# A nanobody against the flavin reductase HsaB

The target was HsaB, the reductase subunit of an actinomycete flavin-dependent monooxygenase: MEPVVQVDEISEATFKSVLSRFCSGVTVITALSGDQPIGFSCQSFSSLSLDPPRVCFFPARTSTSWPRIREVGRFCVNILAHDQADVCRALARSGTDKFAGVDWELSGNGSPRLSGALASIDCELDREVDGGDHTIVIARVTALAEHSEQAPLLFYRSSFERLHGH

The starting binder was a 122-residue nanobody: QVQLQESGGGSVQAGGSLKLSCAASGRTLDIDIMGWFRQAPGQDREFVATITRDGRTNYADSVKGRFTISRDNAKNTGYLQMNSLKPEDTAVYYCAANLSRRRRSPSRRVYWGQGTQVTVSS

Computed backbone of the complex, before any changes:
Amino acid sequence: MEPVVQVDEISEATFKSVLSRFCSGVTVITALSGDQPIGFSCQSFSSLSLDPPRVCFFPARTSTSWPRIREVGRFCVNILAHDQADVCRALARSGTDKFAGVDWELSGNGSPRLSGALASIDCELDREVDGGDHTIVIARVTALAEHSEQAPLLFYRSSFERLHGH
Amino acid sequence: QVQLQESGGGSVQAGGSLKLSCAASGRTLDIDIMGWFRQAPGQDREFVATITRDGRTNYADSVKGRFTISRDNAKNTGYLQMNSLKPEDTAVYYCAANLSRRRRSPSRRVYWGQGTQVTVSS
Repeated sequence: MEPVVQVDEISEATFKSVLSRFCSGVTVITALSGDQPIGFSCQSFSSLSLDPPRVCFFPARTSTSWPRIREVGRFCVNILAHDQADVCRALARSGTDKFAGVDWELSGNGSPRLSGALASIDCELDREVDGGDHTIVIARVTALAEHSEQAPLLFYRSSFERLHGH
Repeated sequence: QVQLQESGGGSVQAGGSLKLSCAASGRTLDIDIMGWFRQAPGQDREFVATITRDGRTNYADSVKGRFTISRDNAKNTGYLQMNSLKPEDTAVYYCAANLSRRRRSPSRRVYWGQGTQVTVSS
């Protein structure tokens, strides 16, 4: 039986280990700053509301990409396919041109939509709420579309995974 | 290759109207989304409007109710009707377009025009 870890003893490593048991899809949040695409990989994404249609995600306060996307105020959530682990890695890096070798096209709100993604969600920033060392971004959905029937890119126990049989 | 050619820019007094056109030409003319962006002096290029092949539109808040995007799919041409123009609308206006997914370049699928100047005097 694994010991219960109390709140005053929670290390970063323990927190991440426990939370990594919750399997997720993977997204990339993208915007167009001038004529240049910007974005970051985001595992902490969820639907929030059907009426009105809203989604949420949780950027770290140390993110260098999110403040730039906030300034634009219009962005796209790209749900990644199983063969897009390299795209996820490229958009997870800090600094420099992260879109080298990444194909994209305009979405309906003028944001980059990543080629090969399963689905895309066009968003406008609604508000940002304090969450501690992360913020809660709430976004209005302005359009969404499915693009392929491919299997998703999954993230589980700090590793990329795939659905069985894919 | 797809090439985009804007026209219809010029100078107008505040409160006036202009209509921009963006003609697409090239071998593969299955244009998915057409759109307009603008860049004012000393500022970043910003989104103005888009229109999908099936006619769905999206507008920046600053232009809603004043600008209307449309397209003629048979002519592969997009339009931006700009009414009630303000000095703040002064910018170079750029057309942009996607190709449909039948063919993709390794580097990009978005095409940009060269831009057309719109000047609104007070």

The site centred on target residues W104 to G110, a strand running into a loop, flanked by L32, G34, D35, R74, R113, E124 and T142. The nanobody met the strand mainly with CDR3 and the loop with CDR2, while CDR1 and several framework residues completed the interface. Numbering is sequential along each chain and follows no antibody scheme. All structures and binding effects here, however plausible, were computed rather than measured.

## CDR2 and CDR3 along the target's strand and loop

Relative to the starting design, T to L at position 50 made the nanobody a poorer predicted binder. In CDR2, T50 had hydrogen-bonded to the backbone of target G108. Leucine, which has no hydroxyl, rested against target N109 instead, and binder F47 lost contact with target G110. The new packing apparently did not repay those losses.

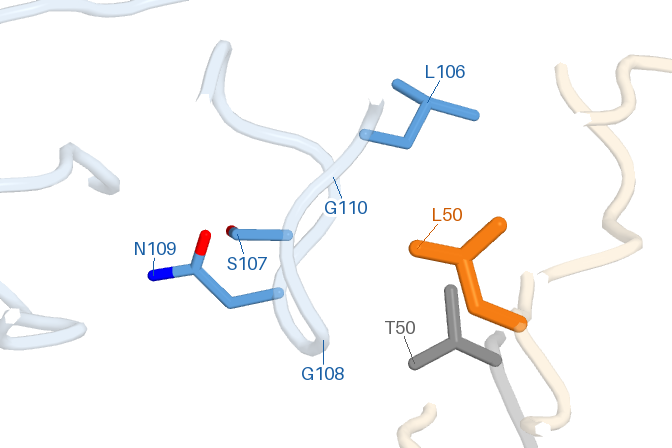
T to L at position 50 beside target L106 to G110, with the old side chain gray, the new one orange and target residues blue. These views use one predicted model apiece and draw its polar contacts as dashes; the text goes by what most predictions agree on, which may be fewer bonds.

The variant with N to R at position 98 showed greatly reduced predicted binding. In CDR3, N98 had lain against target E105 and L106 and hydrogen-bonded to the L106 backbone. Arginine might seem a natural partner for E105, but no reliable complex emerged, perhaps because it was too long to fit against the strand.

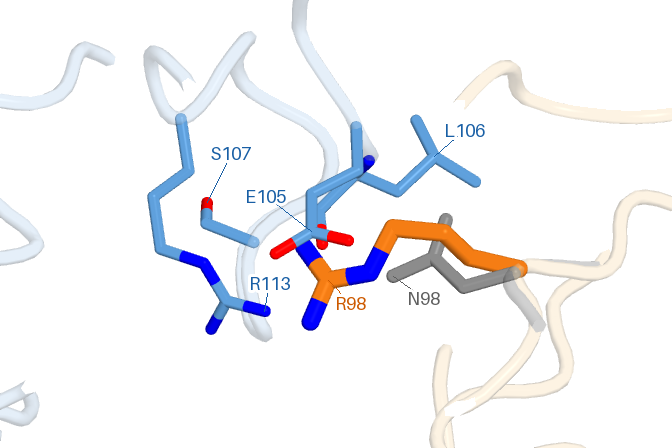
N to R at position 98, laid onto the earlier pose, with target E105, L106, S107 and R113.

Together, N to V at position 98 and R to K at position 108 made the modelled interaction far weaker. The binder could not be placed with confidence. Its R108 had only grazed target W104, so I suspected the loss of the N98 hydrogen bond, though the two effects were not separated.

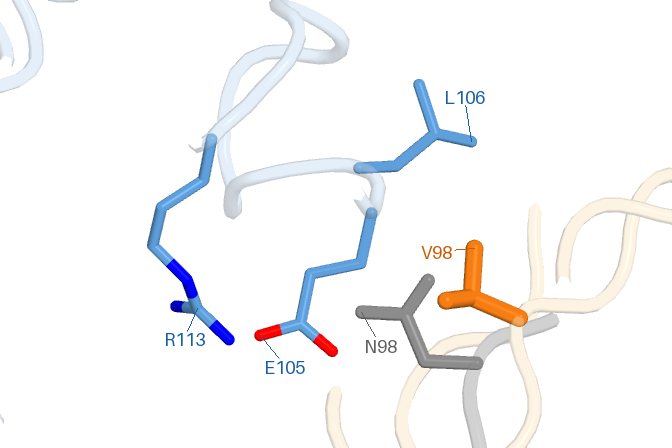
N to V at position 98, with target E105, L106 and R113.

N to F at position 98 seemed to leave predicted affinity much lower. Again no convincing pose was found. An aromatic ring could in principle cover target L106, but it is bulky and cannot replace an amide's hydrogen bond to the backbone.

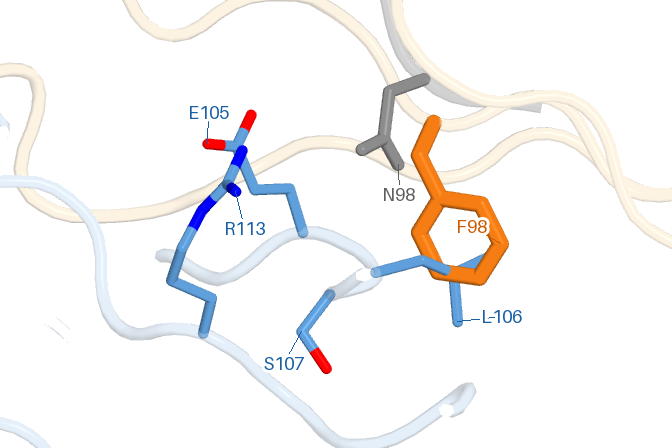
N to F at position 98, laid onto the earlier pose, with target E105, L106, S107 and R113.

Introduced at the base of CDR3, A to L at position 96 was a major setback for predicted binding. The alanine had just brushed target L106, and the leucine variant had no dependable pose. That light contact probably did not mean there was room to fill.

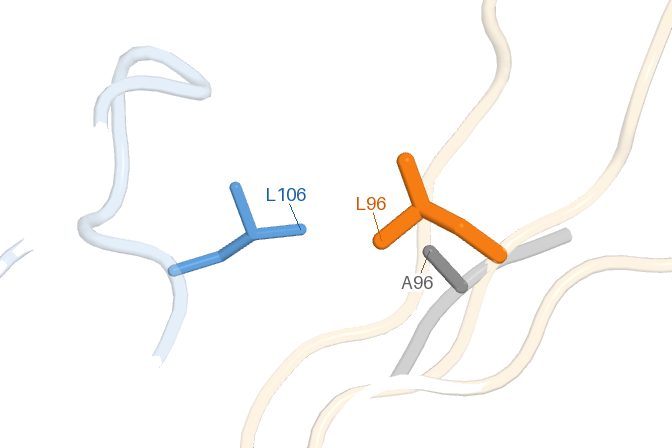
A to L at position 96, with target L106.

## The CDR1 edge and neighbouring CDR2

Compared with the starting sequence, still the best design so far, I to L at position 33 gave a better predicted binder. This CDR1 side chain moved its packing from target S107 to L106, plausibly a better hydrophobic partner, and binder N58 gained contact with target G108. The mutation was carried forward.

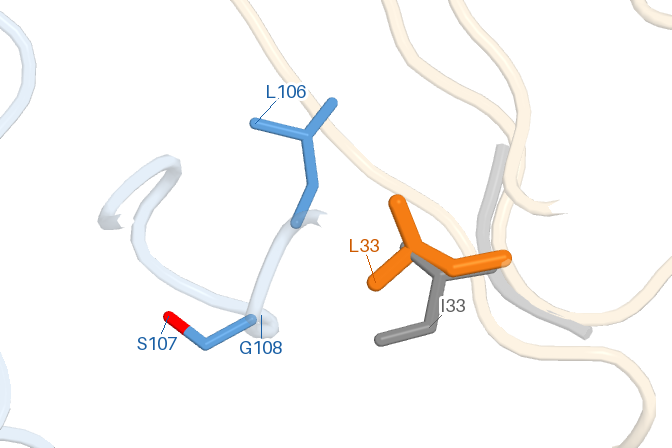
I to L at position 33, with target L106, S107 and G108.

The variant with D to Y at position 32 showed reduced binding in the prediction. Binder D32 had formed a salt bridge with target R113 at the start, but by now only skimmed it. Tyrosine did the same, so the contacts did not explain the loss.

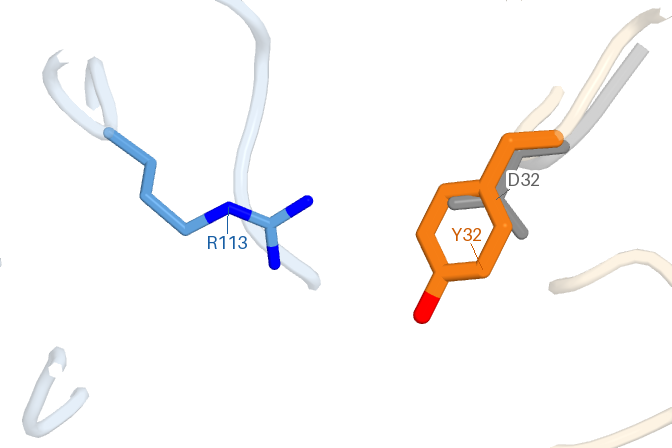
D to Y at position 32, with target R113.

T to S at position 50 made the computed interaction neither appreciably stronger nor weaker. Serine kept the hydrogen bond to the backbone of target G108, suggesting that the hydroxyl mattered more than the methyl. Threonine stayed in the design.

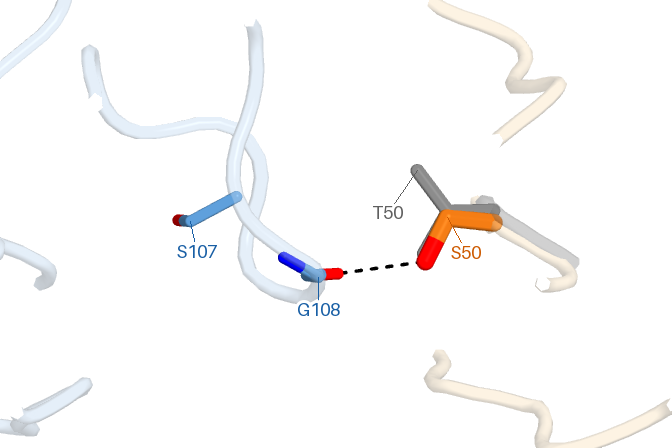
T to S at position 50, with target S107 and G108.

Combining D to A at position 32 with N to Y at position 58 appeared to raise predicted affinity. Binder A32 made no lasting contact. In CDR2, where N58 had rested only on target G108, tyrosine spread across target R74, G108, N109 and T142 and hydrogen-bonded to E124. Binder R108 also gained a salt bridge with target E105, while nearing the like-charged target R113. The broad, hydroxyl-tipped ring offered a plausible explanation, but neither mutation was tested alone. Both were kept.

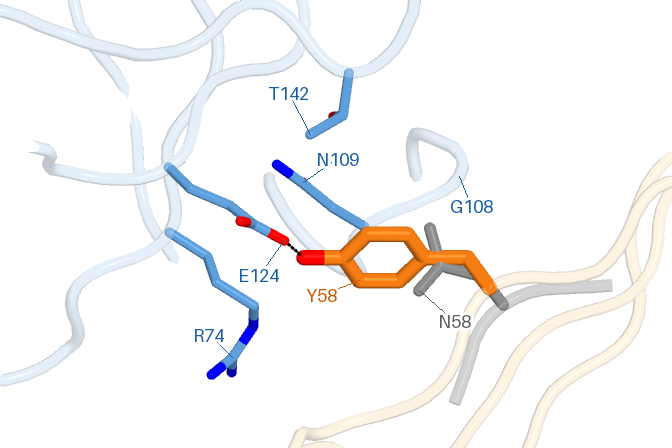
N to Y at position 58, with target R74, G108, N109, E124 and T142.

## Contacts around target L106 and G108

Introduced together, L to H at position 33 and N to W at position 98 were a severe setback for predicted binding. Binder L33 had by then touched target L106 to G108 only lightly, while N98 still held the L106 backbone. No trustworthy pose remained. An oversized indole would fit the earlier results at 98, although the more polar histidine may have contributed.

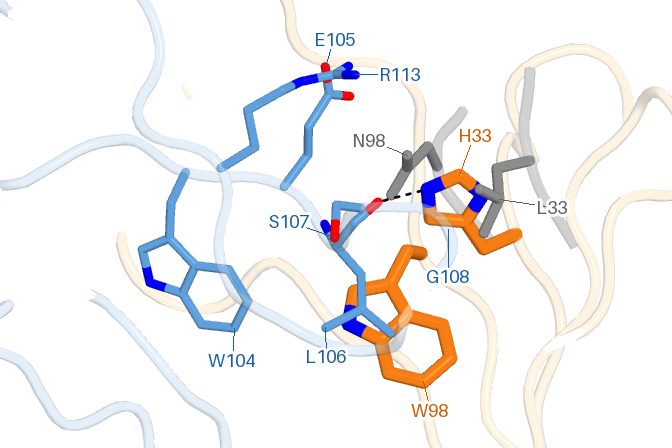
N to W at position 98 and L to H at position 33, with target W104 to G108 and R113.

Relative to the best design so far, Y to R at position 58 with N to V at position 98 made a far poorer predicted binder. The pair replaced side chains that had hydrogen-bonded to target E124 and L106, and the complex could not be modelled reliably. Either loss could have been responsible.

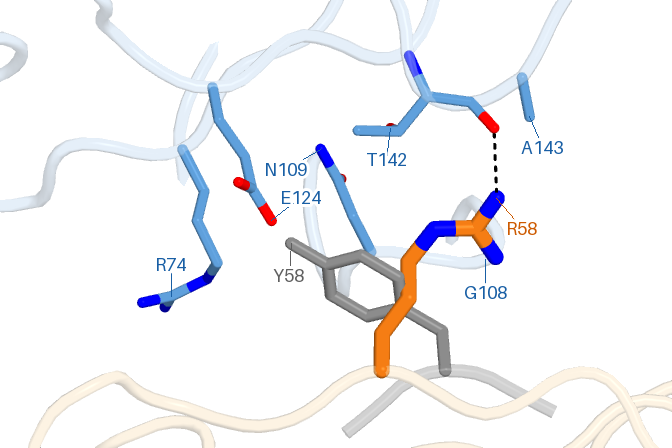
Y to R at position 58, with target R74, G108, N109, E124, T142 and A143.

## Further along CDR3

The variant with R to P at position 108 showed essentially unchanged predicted binding. Proline gave up the salt bridge to target E105 and made only glancing contact with target W104, E105 and S115. It also removed a positive charge near target R113, so lost attraction and relieved repulsion may have cancelled. Arginine was retained.

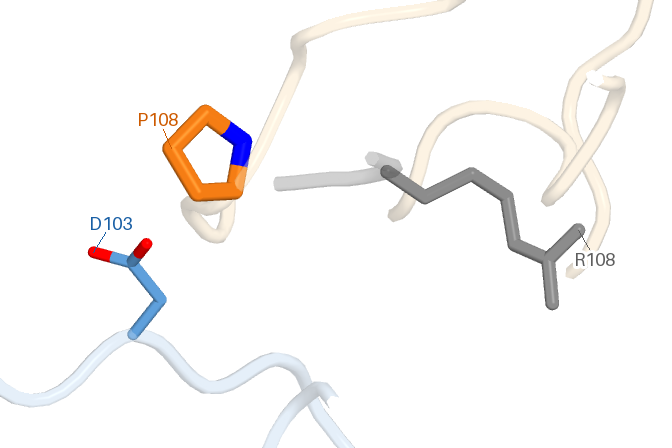
R to P at position 108, with the old binder laid onto the new pose and target D103 drawn.

L to I at position 99 made the modelled interaction stronger. Neither side chain touched the target consistently, so direct contacts offered no explanation. Binder L33 did regain its packing against target L106, hinting at an indirect effect through loop shape. This became the best design so far.

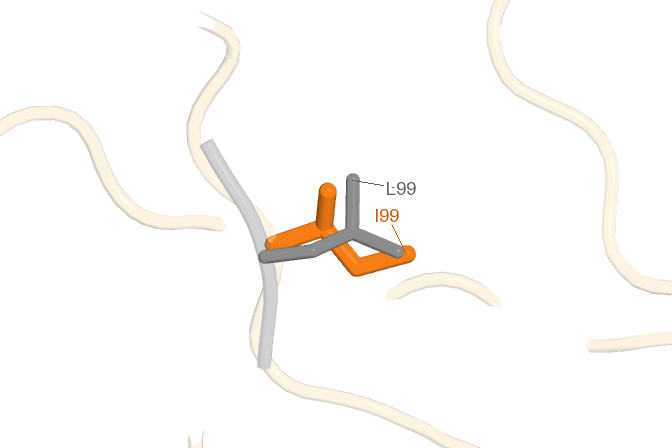
L to I at position 99, with no target residue close enough to draw.

V to K at position 110 seemed to leave expected affinity lower. Valine had covered target W104, E105 and L106, whereas lysine kept only W104 and formed no salt bridge with E105. Binder R45, Y58 and W112 also lost contact with target D35, G108 and L32, respectively. A compact hydrophobic residue probably helped seat the whole face.

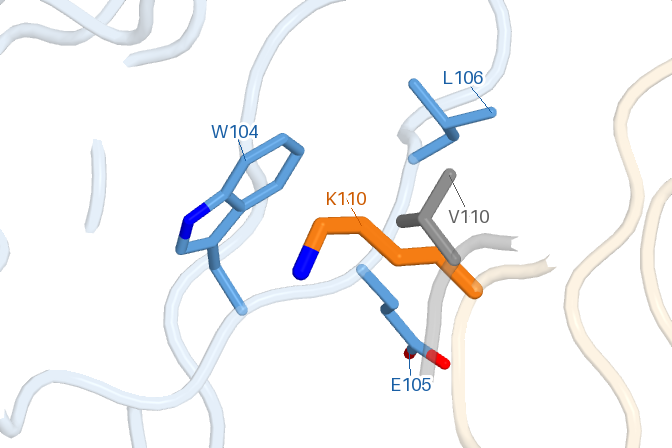
V to K at position 110, with target W104, E105 and L106.

## CDR2 against the target loop

In combination, Y to L at position 58 and R to N at position 109 were a large setback for computed binding. Leucine retained only target N109 from the tyrosine's broad footprint and lost the hydrogen bond to target E124. At binder position 109, in CDR3, both old and new side chains merely grazed target W104.

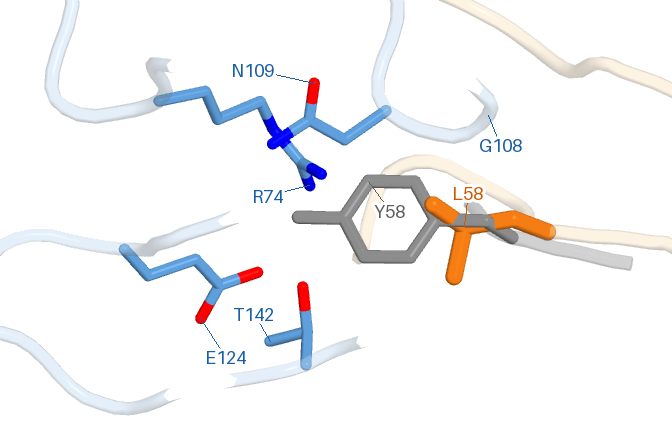
Y to L at position 58 in the double variant, with target R74, G108, N109, E124 and T142.

On its own, Y to L at position 58 made a poorer predicted binder than the best design so far. Leucine again reached only target N109, while binder L33 and V110 lost their packing against target L106 and E105, respectively. The drop was smaller than for the pair, suggesting that the mutation at 109 had added a cost that its contacts did not explain.

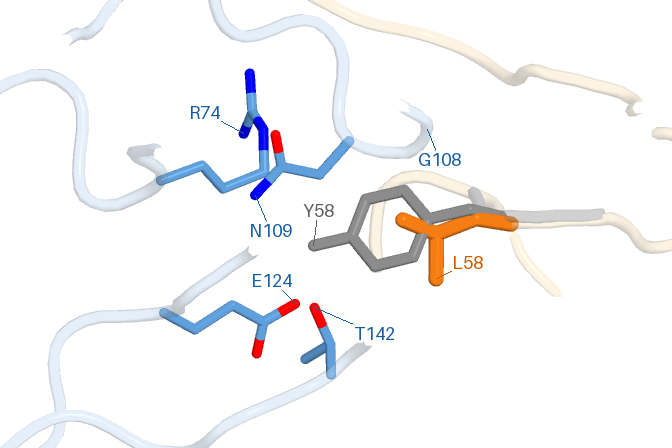
Y to L at position 58 alone, with target R74, G108, N109, E124 and T142.

The variant with T to K at position 50 showed sharply reduced predicted binding. Threonine had both packed against target G108 and hydrogen-bonded to its backbone, and with lysine no credible pose was obtained. A long, charged side chain was probably hard to accommodate so close to the loop.

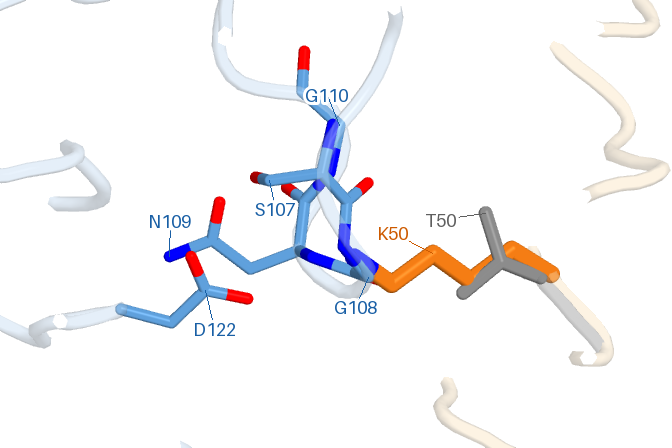
T to K at position 50, laid onto the earlier pose, with target S107 to G110 and D122.

## The interface as a whole

The best design overall carried D to A at position 32, I to L at 33, N to Y at 58 and L to I at 99. It was predicted to bind far better than the start, with a confidently modelled interface.

Its sequence was: QVQLQESGGGSVQAGGSLKLSCAASGRTLDIALMGWFRQAPGQDREFVATITRDGRTYYADSVKGRFTISRDNAKNTGYLQMNSLKPEDTAVYYCAANISRRRRSPSRRVYWGQGTQVTVSS

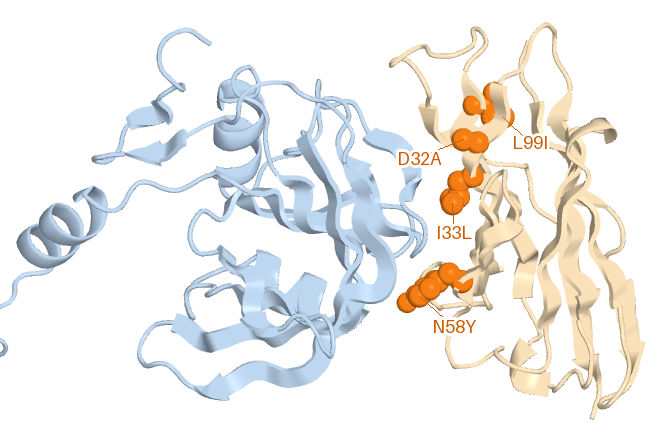
The final complex, with the target pale blue, the binder pale orange and side chains that differ from the start as orange spheres.

The predictions favored a binder that met the target's backbone with short polar side chains: asparagine at 98 for target L106, and threonine or serine at 50 for target G108. Around these, they favored leucine at 33 and valine at 110 against the strand, and tyrosine at 58 spanning the loop and reaching target E124. Binder framework residues F37, R45, F47 and W112 supplied further packing but were never varied.

Binder position 108 tolerated losing its salt bridge, and isoleucine was preferred to leucine at 99 without steady target contact. The changes to avoid, on these predictions, were larger side chains at 50, 96 and 98, tyrosine at 32, leucine at 58 and lysine at 110. Every variant that gave up the hydrogen-bonding amide at 98 or the hydroxyl at 50 was predicted to bind less well.